Edits to a minibinder against the catalytic subunit of YedYZ

The target was the molybdopterin-dependent catalytic subunit of the DMSO/TMAO reductase YedYZ from Actinomycetes, or possibly one domain of it: MKLNTSVTHRLSALGIAFAACVTLSGAAQAPAAANNAVAGATVASGRDVGERVTLLVDGAVNQPGQLSVADLARLPRQRVTVTFQSGSGSQTHTYTGPLLVDVLDKVQPRFDPAVKNDKLRHVVTATGSDGYRAAVAWGEIDADFEAKSVLVALTEDGRPAADGRPRLVVPGDLHGGRYVSGLVQLHLDAAGD

The starting design was a 63-residue minibinder: MDDELERIYEEIIKEFPGTIGALVEERGGEYVFHFNPNDEEEARRLKRELDRKIEEYLRRRAQ

Co-folded model of the target and the binder:
């Protein structure tokens, strides 16, 4: 078991400095998911590749639809550095992209208020262009629960994928099996329905 | 996000191999650096380097 130490520093955009702290804890810290309506989004300049590549987001949502890579790039950008094991050994990469929870919020998840904690019965299935699939339970990405910073990553080490499609990134996973490449669909559904 | 903040993030990642981390933009205009270095000694060194880089960044912005 690795020793879990974290260093966190908060910085206000208004220029007010915040104290950094060192926390000795038993958990690796990933940033909590936040519903950011305001983003310092990067605007794609003059190229339409980001408009053509789309990700279907559907299921138990009120506004299902195709989101282009350009649409995803307008969501708050996160940057995470992760290490995971793969068949070819340990991989360390820095990914950028929106949080999975922020992508799903764009399509308005439909949870039943009559069911206690209905969102916790829901699972997001990510599908790659080759049919590979992996699942992420809503409780893994919900700010009131695990708050794992799962990304719909647009870049890996500063570069988009060769096919221009996003990759699912699951910080904290030991192995890379949930890092679905070539994403074409995110499907939200209640487990057992 | 300010390019200089992303540069600071990448410098720390390079200076502390094996460290995982994140640079997050939060609602309300806050930016948050998170790092998980390999042990307490590295955490203290990382904190000193991060604090120094951020202090210099803020000093430049105050001008």

The site had two parts, each engaged by a binder strand and helix. Strand 1 paired with the target backbone around R79 and T81, with helix 1 alongside. Strand 2 paired with the target from V7 to A13, while helix 2 covered target V7, H9 and L11. All structures and binding outcomes here are predictions, with no experimental measurements behind them. Each round edited the template, meaning the best design up to that point.

Round 1 introduced F33S and F35V in strand 2, where the phenylalanines made backbone hydrogen bonds with target H9 and V7, respectively. The pair amounted to a large downgrade in predicted binding. The variant could not be placed reliably on the target. Serine and valine can make the same backbone bonds, so the loss of aromatic bulk supporting the strand was a likelier cause, although the edits were not separated.

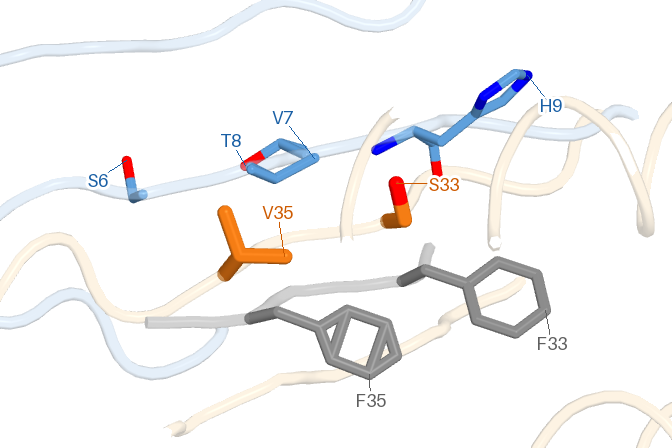
F33S and F35V near target V7 and H9, with old side chains in gray, new ones in orange and target residues in blue. Each close-up shows one of several predicted models, with close polar atoms joined by dashes; the text goes by what most predictions agree on, which may be fewer bonds.

Round 2 made I13Y in helix 1, at an isoleucine that rested against target T81. In its presence, modelled binding appeared greatly diminished, and no dependable bound arrangement emerged. The larger, rigid ring may not have fitted between the helix and the target strand.

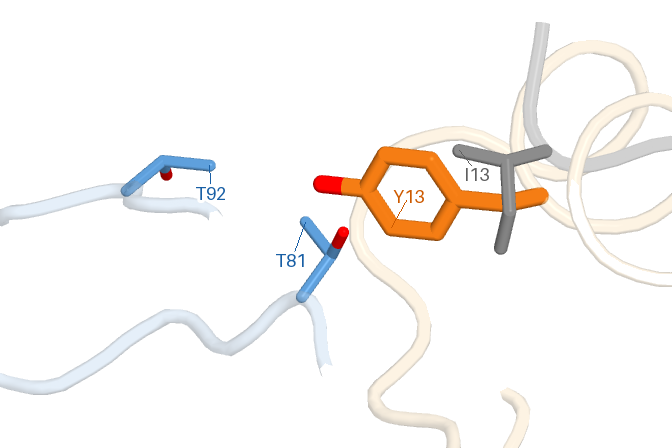
I13Y beside target T81 and T92.

Round 3 combined A22Y in strand 1 with Y57W in helix 2. The alanine had touched target V80, and the tyrosine target L11. The effect on predicted binding was strongly favorable, and the variant became the template. Binder Y22 now lay against target V82, P171 and G172, while W57 stayed on target L11.

Nearby contacts also moved. Binder Y9 left target R79 to pack on T81 and hydrogen bond to the T83 backbone. Binder M1 gained contact with target R79, while binder E6 lost its packing there and its salt bridge to target R77. Strand 1 apparently slid along the target to a position where the new ring could cover more surface, but neither edit could be credited alone.

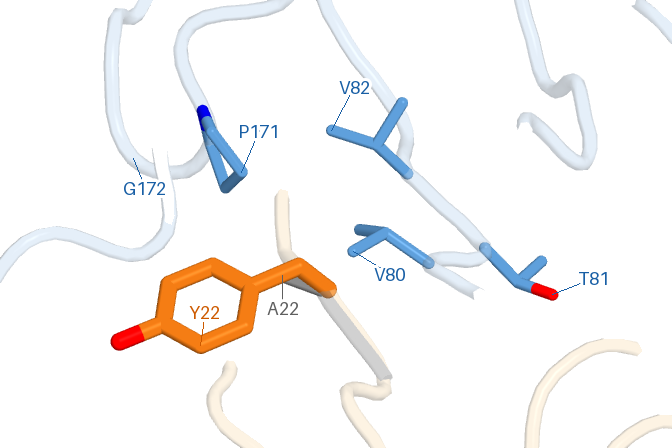
A22Y with target V80, V82, P171 and G172.

Round 4 tested F33T in strand 2, where the phenylalanine paired with the backbone of target H9. This binder was a much weaker predicted hit than the template. Threonine kept the pairing, binder E6 gained hydrogen bonds to target T81 and T94, and binder N36 lost its bond to target T5. As with the earlier serine, a small polar side chain probably could not replace the ring's packing within the binder.

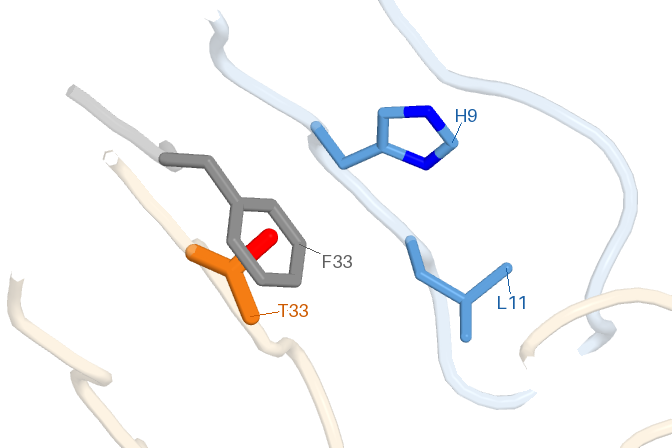
F33T next to target H9 and L11.

Round 5 placed L23P in strand 1, at a leucine whose backbone now paired with target T81. Taken on its own, the edit appeared to disfavor modelled binding severely, and the binder's position became uncertain. Proline lacks an amide hydrogen and restricts the backbone, so it likely disrupted the strand pairing.

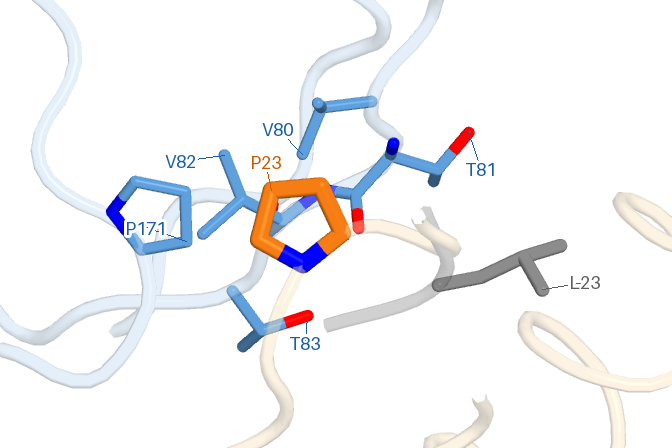
L23P alongside target V80 to T83 and P171.

Round 6 made A43E in helix 2, where the alanine only grazed target T5 and V7. It counted as a neutral edit for predicted binding and was not kept. The glutamate reached target T5, and binder P37 gained contact with target T5 and S6. These additions at the edge of the site seemed to be worth little.

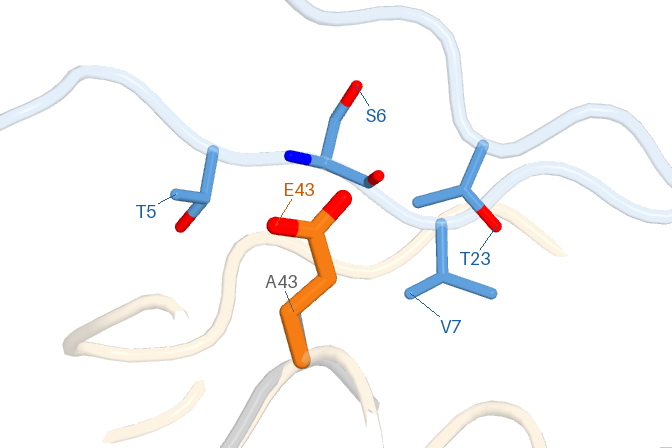
A43E near target T5, S6 and V7.

Round 7 introduced Y9Q in helix 1. The tyrosine had lain against target T81 and hydrogen bonded to T83, including its backbone. With glutamine present, computed binding appeared sharply reduced. Q9 only brushed those threonines, suggesting that a polar group was insufficient without the ring's reach and flat packing surface.

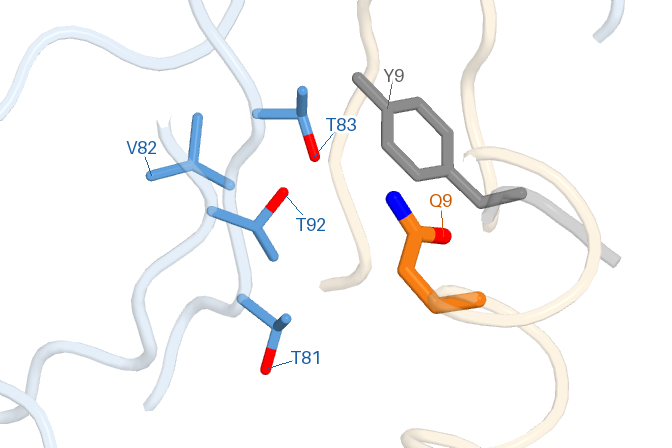
Y9Q facing target T81 and T83.

Round 8 tested E30I in strand 2, at a glutamate that formed a salt bridge with target R10. The effect on predicted binding was highly detrimental, and the complex could not be modelled with confidence. Isoleucine generally suits strands, so the missing charge opposite the arginine was a plausible cause.

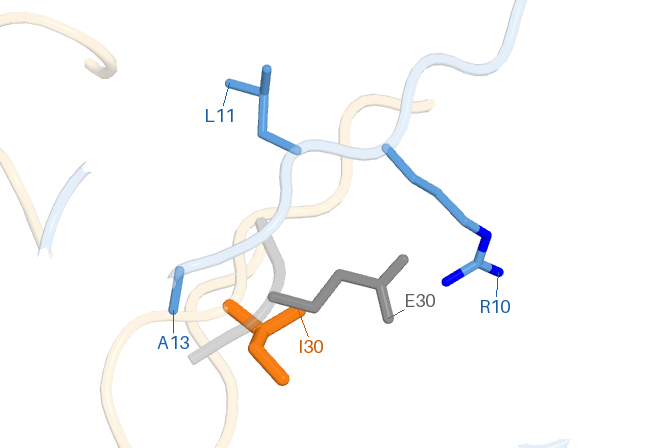
E30I with target R10, L11 and A13.

Round 9 paired E6D in helix 1 with T19E in the following loop. The glutamate had formed a salt bridge with target R79, and the threonine had made marginal contact with target T83. The resulting binder was a far weaker predicted hit than the template and had no well-defined placement. Either the shorter acid or the added loop charge could have been responsible.

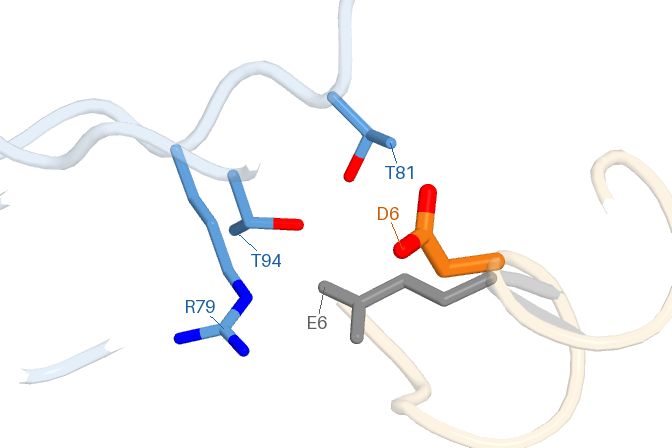
E6D near target R79, T81 and T94.

Round 10 combined L5Y in helix 1 with N36Y in strand 2. The leucine had contacted target L11, and the asparagine had hydrogen bonded to the backbone of target T5. Taken together, the edits appeared to disfavor computed binding. Y5 touched target L11 and A30, and Y36 lay on target S6 without the former bond. The binder shifted, and its M1 left target R79. Accommodating the larger rings may have cost more than their contacts returned.

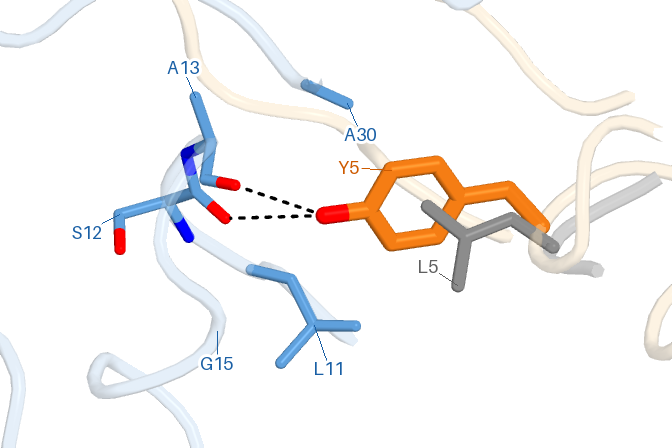
L5Y beside target L11 and A30.

Round 11 made R61I near the end of helix 2, where the arginine skimmed target G15. This was best read as a neutral edit for predicted binding, and the template stood. Isoleucine made only glancing contact with target I16, and binder M1 lost contact with target R79. Neither side chain at position 61 seemed engaged enough to matter.

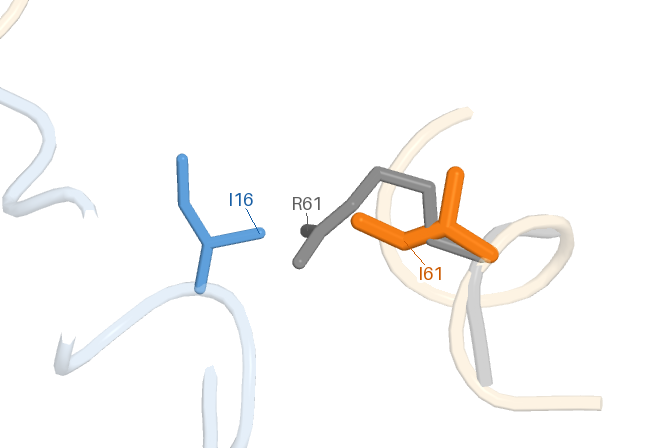
R61I next to target I16.

Round 12 introduced Y9G in helix 1 and E30A in strand 2. The tyrosine had engaged target T81 and T83, and the glutamate had paired with target R10. With both edits present, modelled binding appeared greatly diminished, and no reliable complex was obtained. Their shares were unresolved, but the result agreed with rounds 7 and 8, which removed the ring and the charge separately. Glycine may also have loosened the helix.

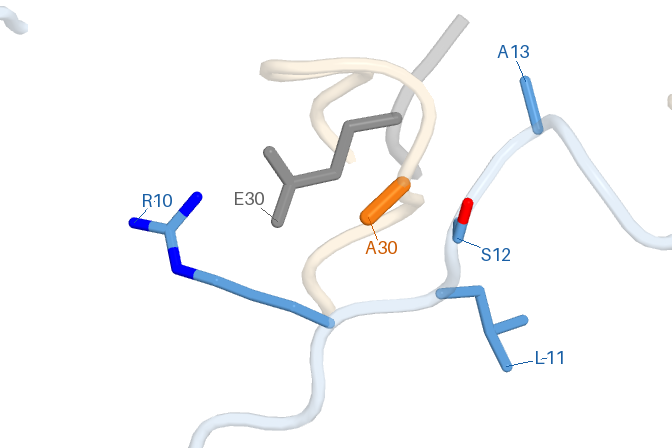
E30A alongside target R10 to A13.

Round 13 placed G28E in the loop between the binder's strands, at a glycine with no persistent target contact. The effect on predicted binding was neutral, and the edit was not carried forward. Glutamate likewise found no lasting partner, presumably because it remained in solvent.

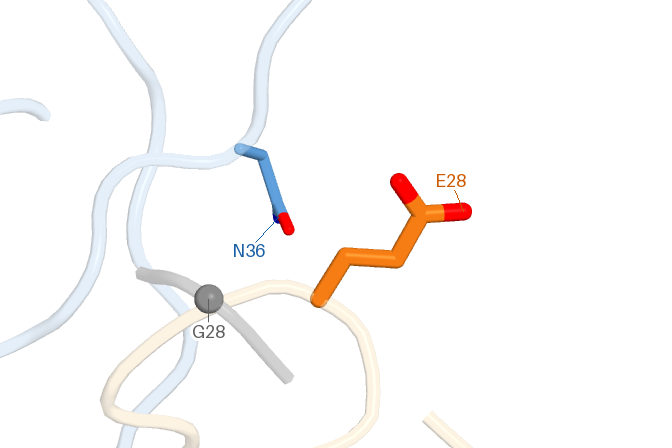
G28E near target N36.

Round 14 tested I20S at the start of strand 1, where the isoleucine sat against target T83, F84, Q85 and L174. This binder was a stronger predicted hit than the template and replaced it. Serine hydrogen bonded to target Q85 and the L174 backbone while still packing against L174. Binder N36 also gained contact with that leucine, and binder M1 left target R79. The small hydroxyl side chain probably satisfied polar groups that isoleucine could only cover.

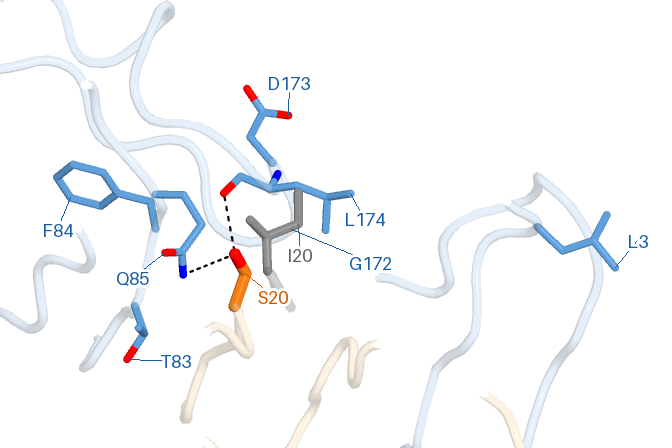
I20S among target T83, F84, Q85 and L174.

Round 15 made E26K in strand 1, reversing the charge of a salt-bridge partner of target R10. Taken alone, the edit appeared neutral for modelled binding, and it was not retained. Lysine hydrogen bonded to the backbone of target A147. Binder Y31 and L58 gained contact with target I16 and L11, respectively, while binder N36 lost its bond to target T5. The gains may have offset the losses, particularly with binder E30 still available to the arginine.

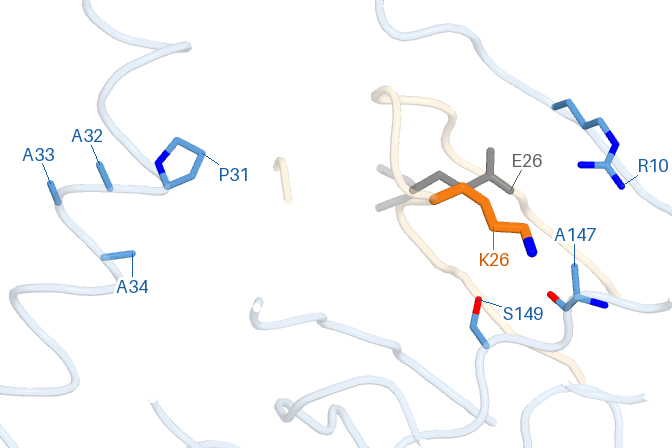
E26K with target R10, A147 and S149.

Round 16 joined E6D in helix 1 to R27M in the loop between the strands. The glutamate had formed a salt bridge with target R79, and the arginine had scarcely reached target A34. The pair represented a large downgrade in predicted binding. Aspartate nevertheless kept the bridge and hydrogen bonded to target T81, while methionine touched target N35 and made a backbone hydrogen bond to target N36. Binder K47 gained contact with target V22, and the binder's own N36 lost its bond to target T5. These contacts did not explain the size of the decline. E6D was shared with round 9 but was never tested alone.

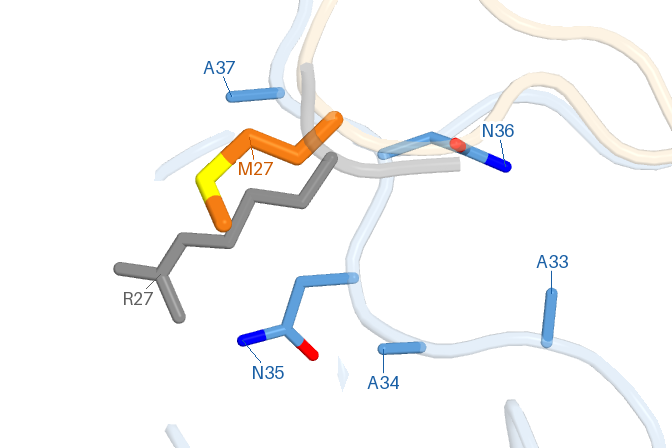
R27M beside target A34, N35 and N36.

Round 17 combined E25M in strand 1 with L50S in helix 2. The glutamate had made a backbone hydrogen bond to target Q78, and the leucine had rested on target H9. In their presence, computed binding appeared much reduced, with no trustworthy bound position. Serine may have removed nonpolar support from the histidine and the binder's core, although the methionine could also have contributed.

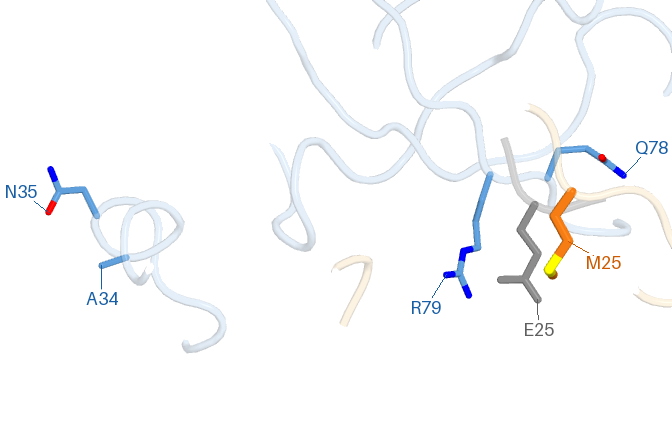
E25M near target A34, N35, Q78 and R79.

Round 18 introduced E25D alone, shortening the strand 1 residue whose backbone bonded to target Q78. The effect on predicted binding was strongly detrimental, and the binder could not be positioned with confidence. Charge was preserved, and a backbone contact offered no direct explanation. Aspartate's poor fit to strands was one possibility, though it would not account for round 17.

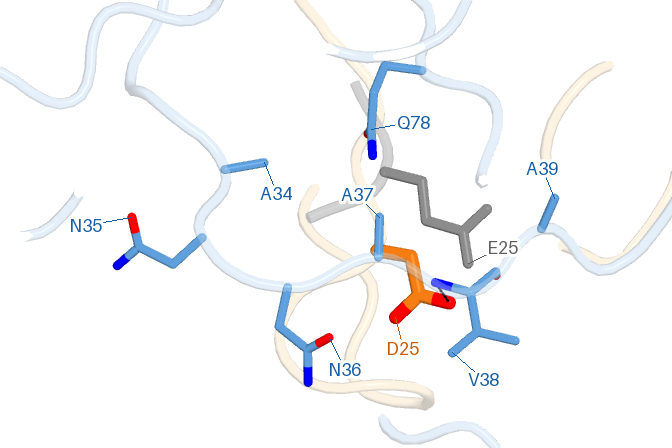
E25D with target A34 to A39 and Q78.

The best design overall carried A22Y, Y57W and I20S, and was predicted to bind far better than the start: MDDELERIYEEIIKEFPGTSGYLVEERGGEYVFHFNPNDEEEARRLKRELDRKIEEWLRRRAQ

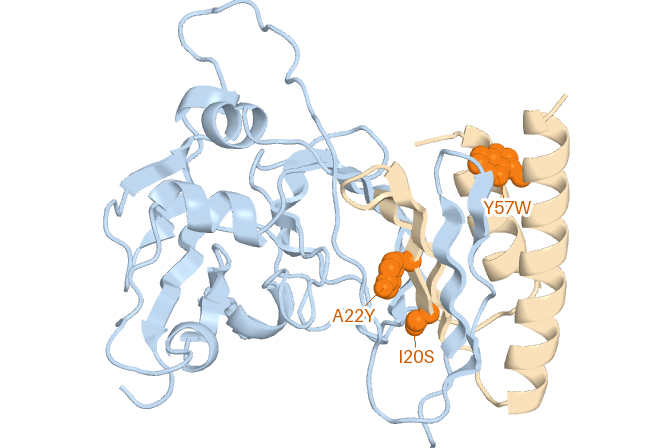
The final complex, with the target in pale blue, the binder in pale orange and the side chains changed by I20S, A22Y and Y57W as orange spheres.

The predictions favored a binder that paired with both target segments through its backbone. Binder G21 and L23 bonded to target T83 and T81, while binder G29, Y31, F33 and F35 ran along target A13, L11, H9 and V7. The nonpolar binder residues L5, L46, L50, I54 and W57 covered target V7, H9 and L11.

Among binder side chains, single edits supported tyrosine at 9 to reach target T81 and T83, isoleucine over tyrosine at 13, and phenylalanine over a small polar residue at 33. They also favored serine at 20 to hydrogen bond with target Q85 and L174, and an acid at 30 opposite target R10. Tyrosine at 22, against target V82, P171 and G172, and tryptophan at 57 were supported only as a pair.

The predictions argued against proline at binder position 23, aspartate at 25, and removal of the rings at 9 and 33 or the charge at 30. Keeping binder L5, E6, F35, N36 and L50 also looked prudent, although that evidence came from combined edits. Binder positions 26, 28, 43 and 61 tolerated the substitutions tried, and additional contacts did not by themselves signal stronger predicted binding.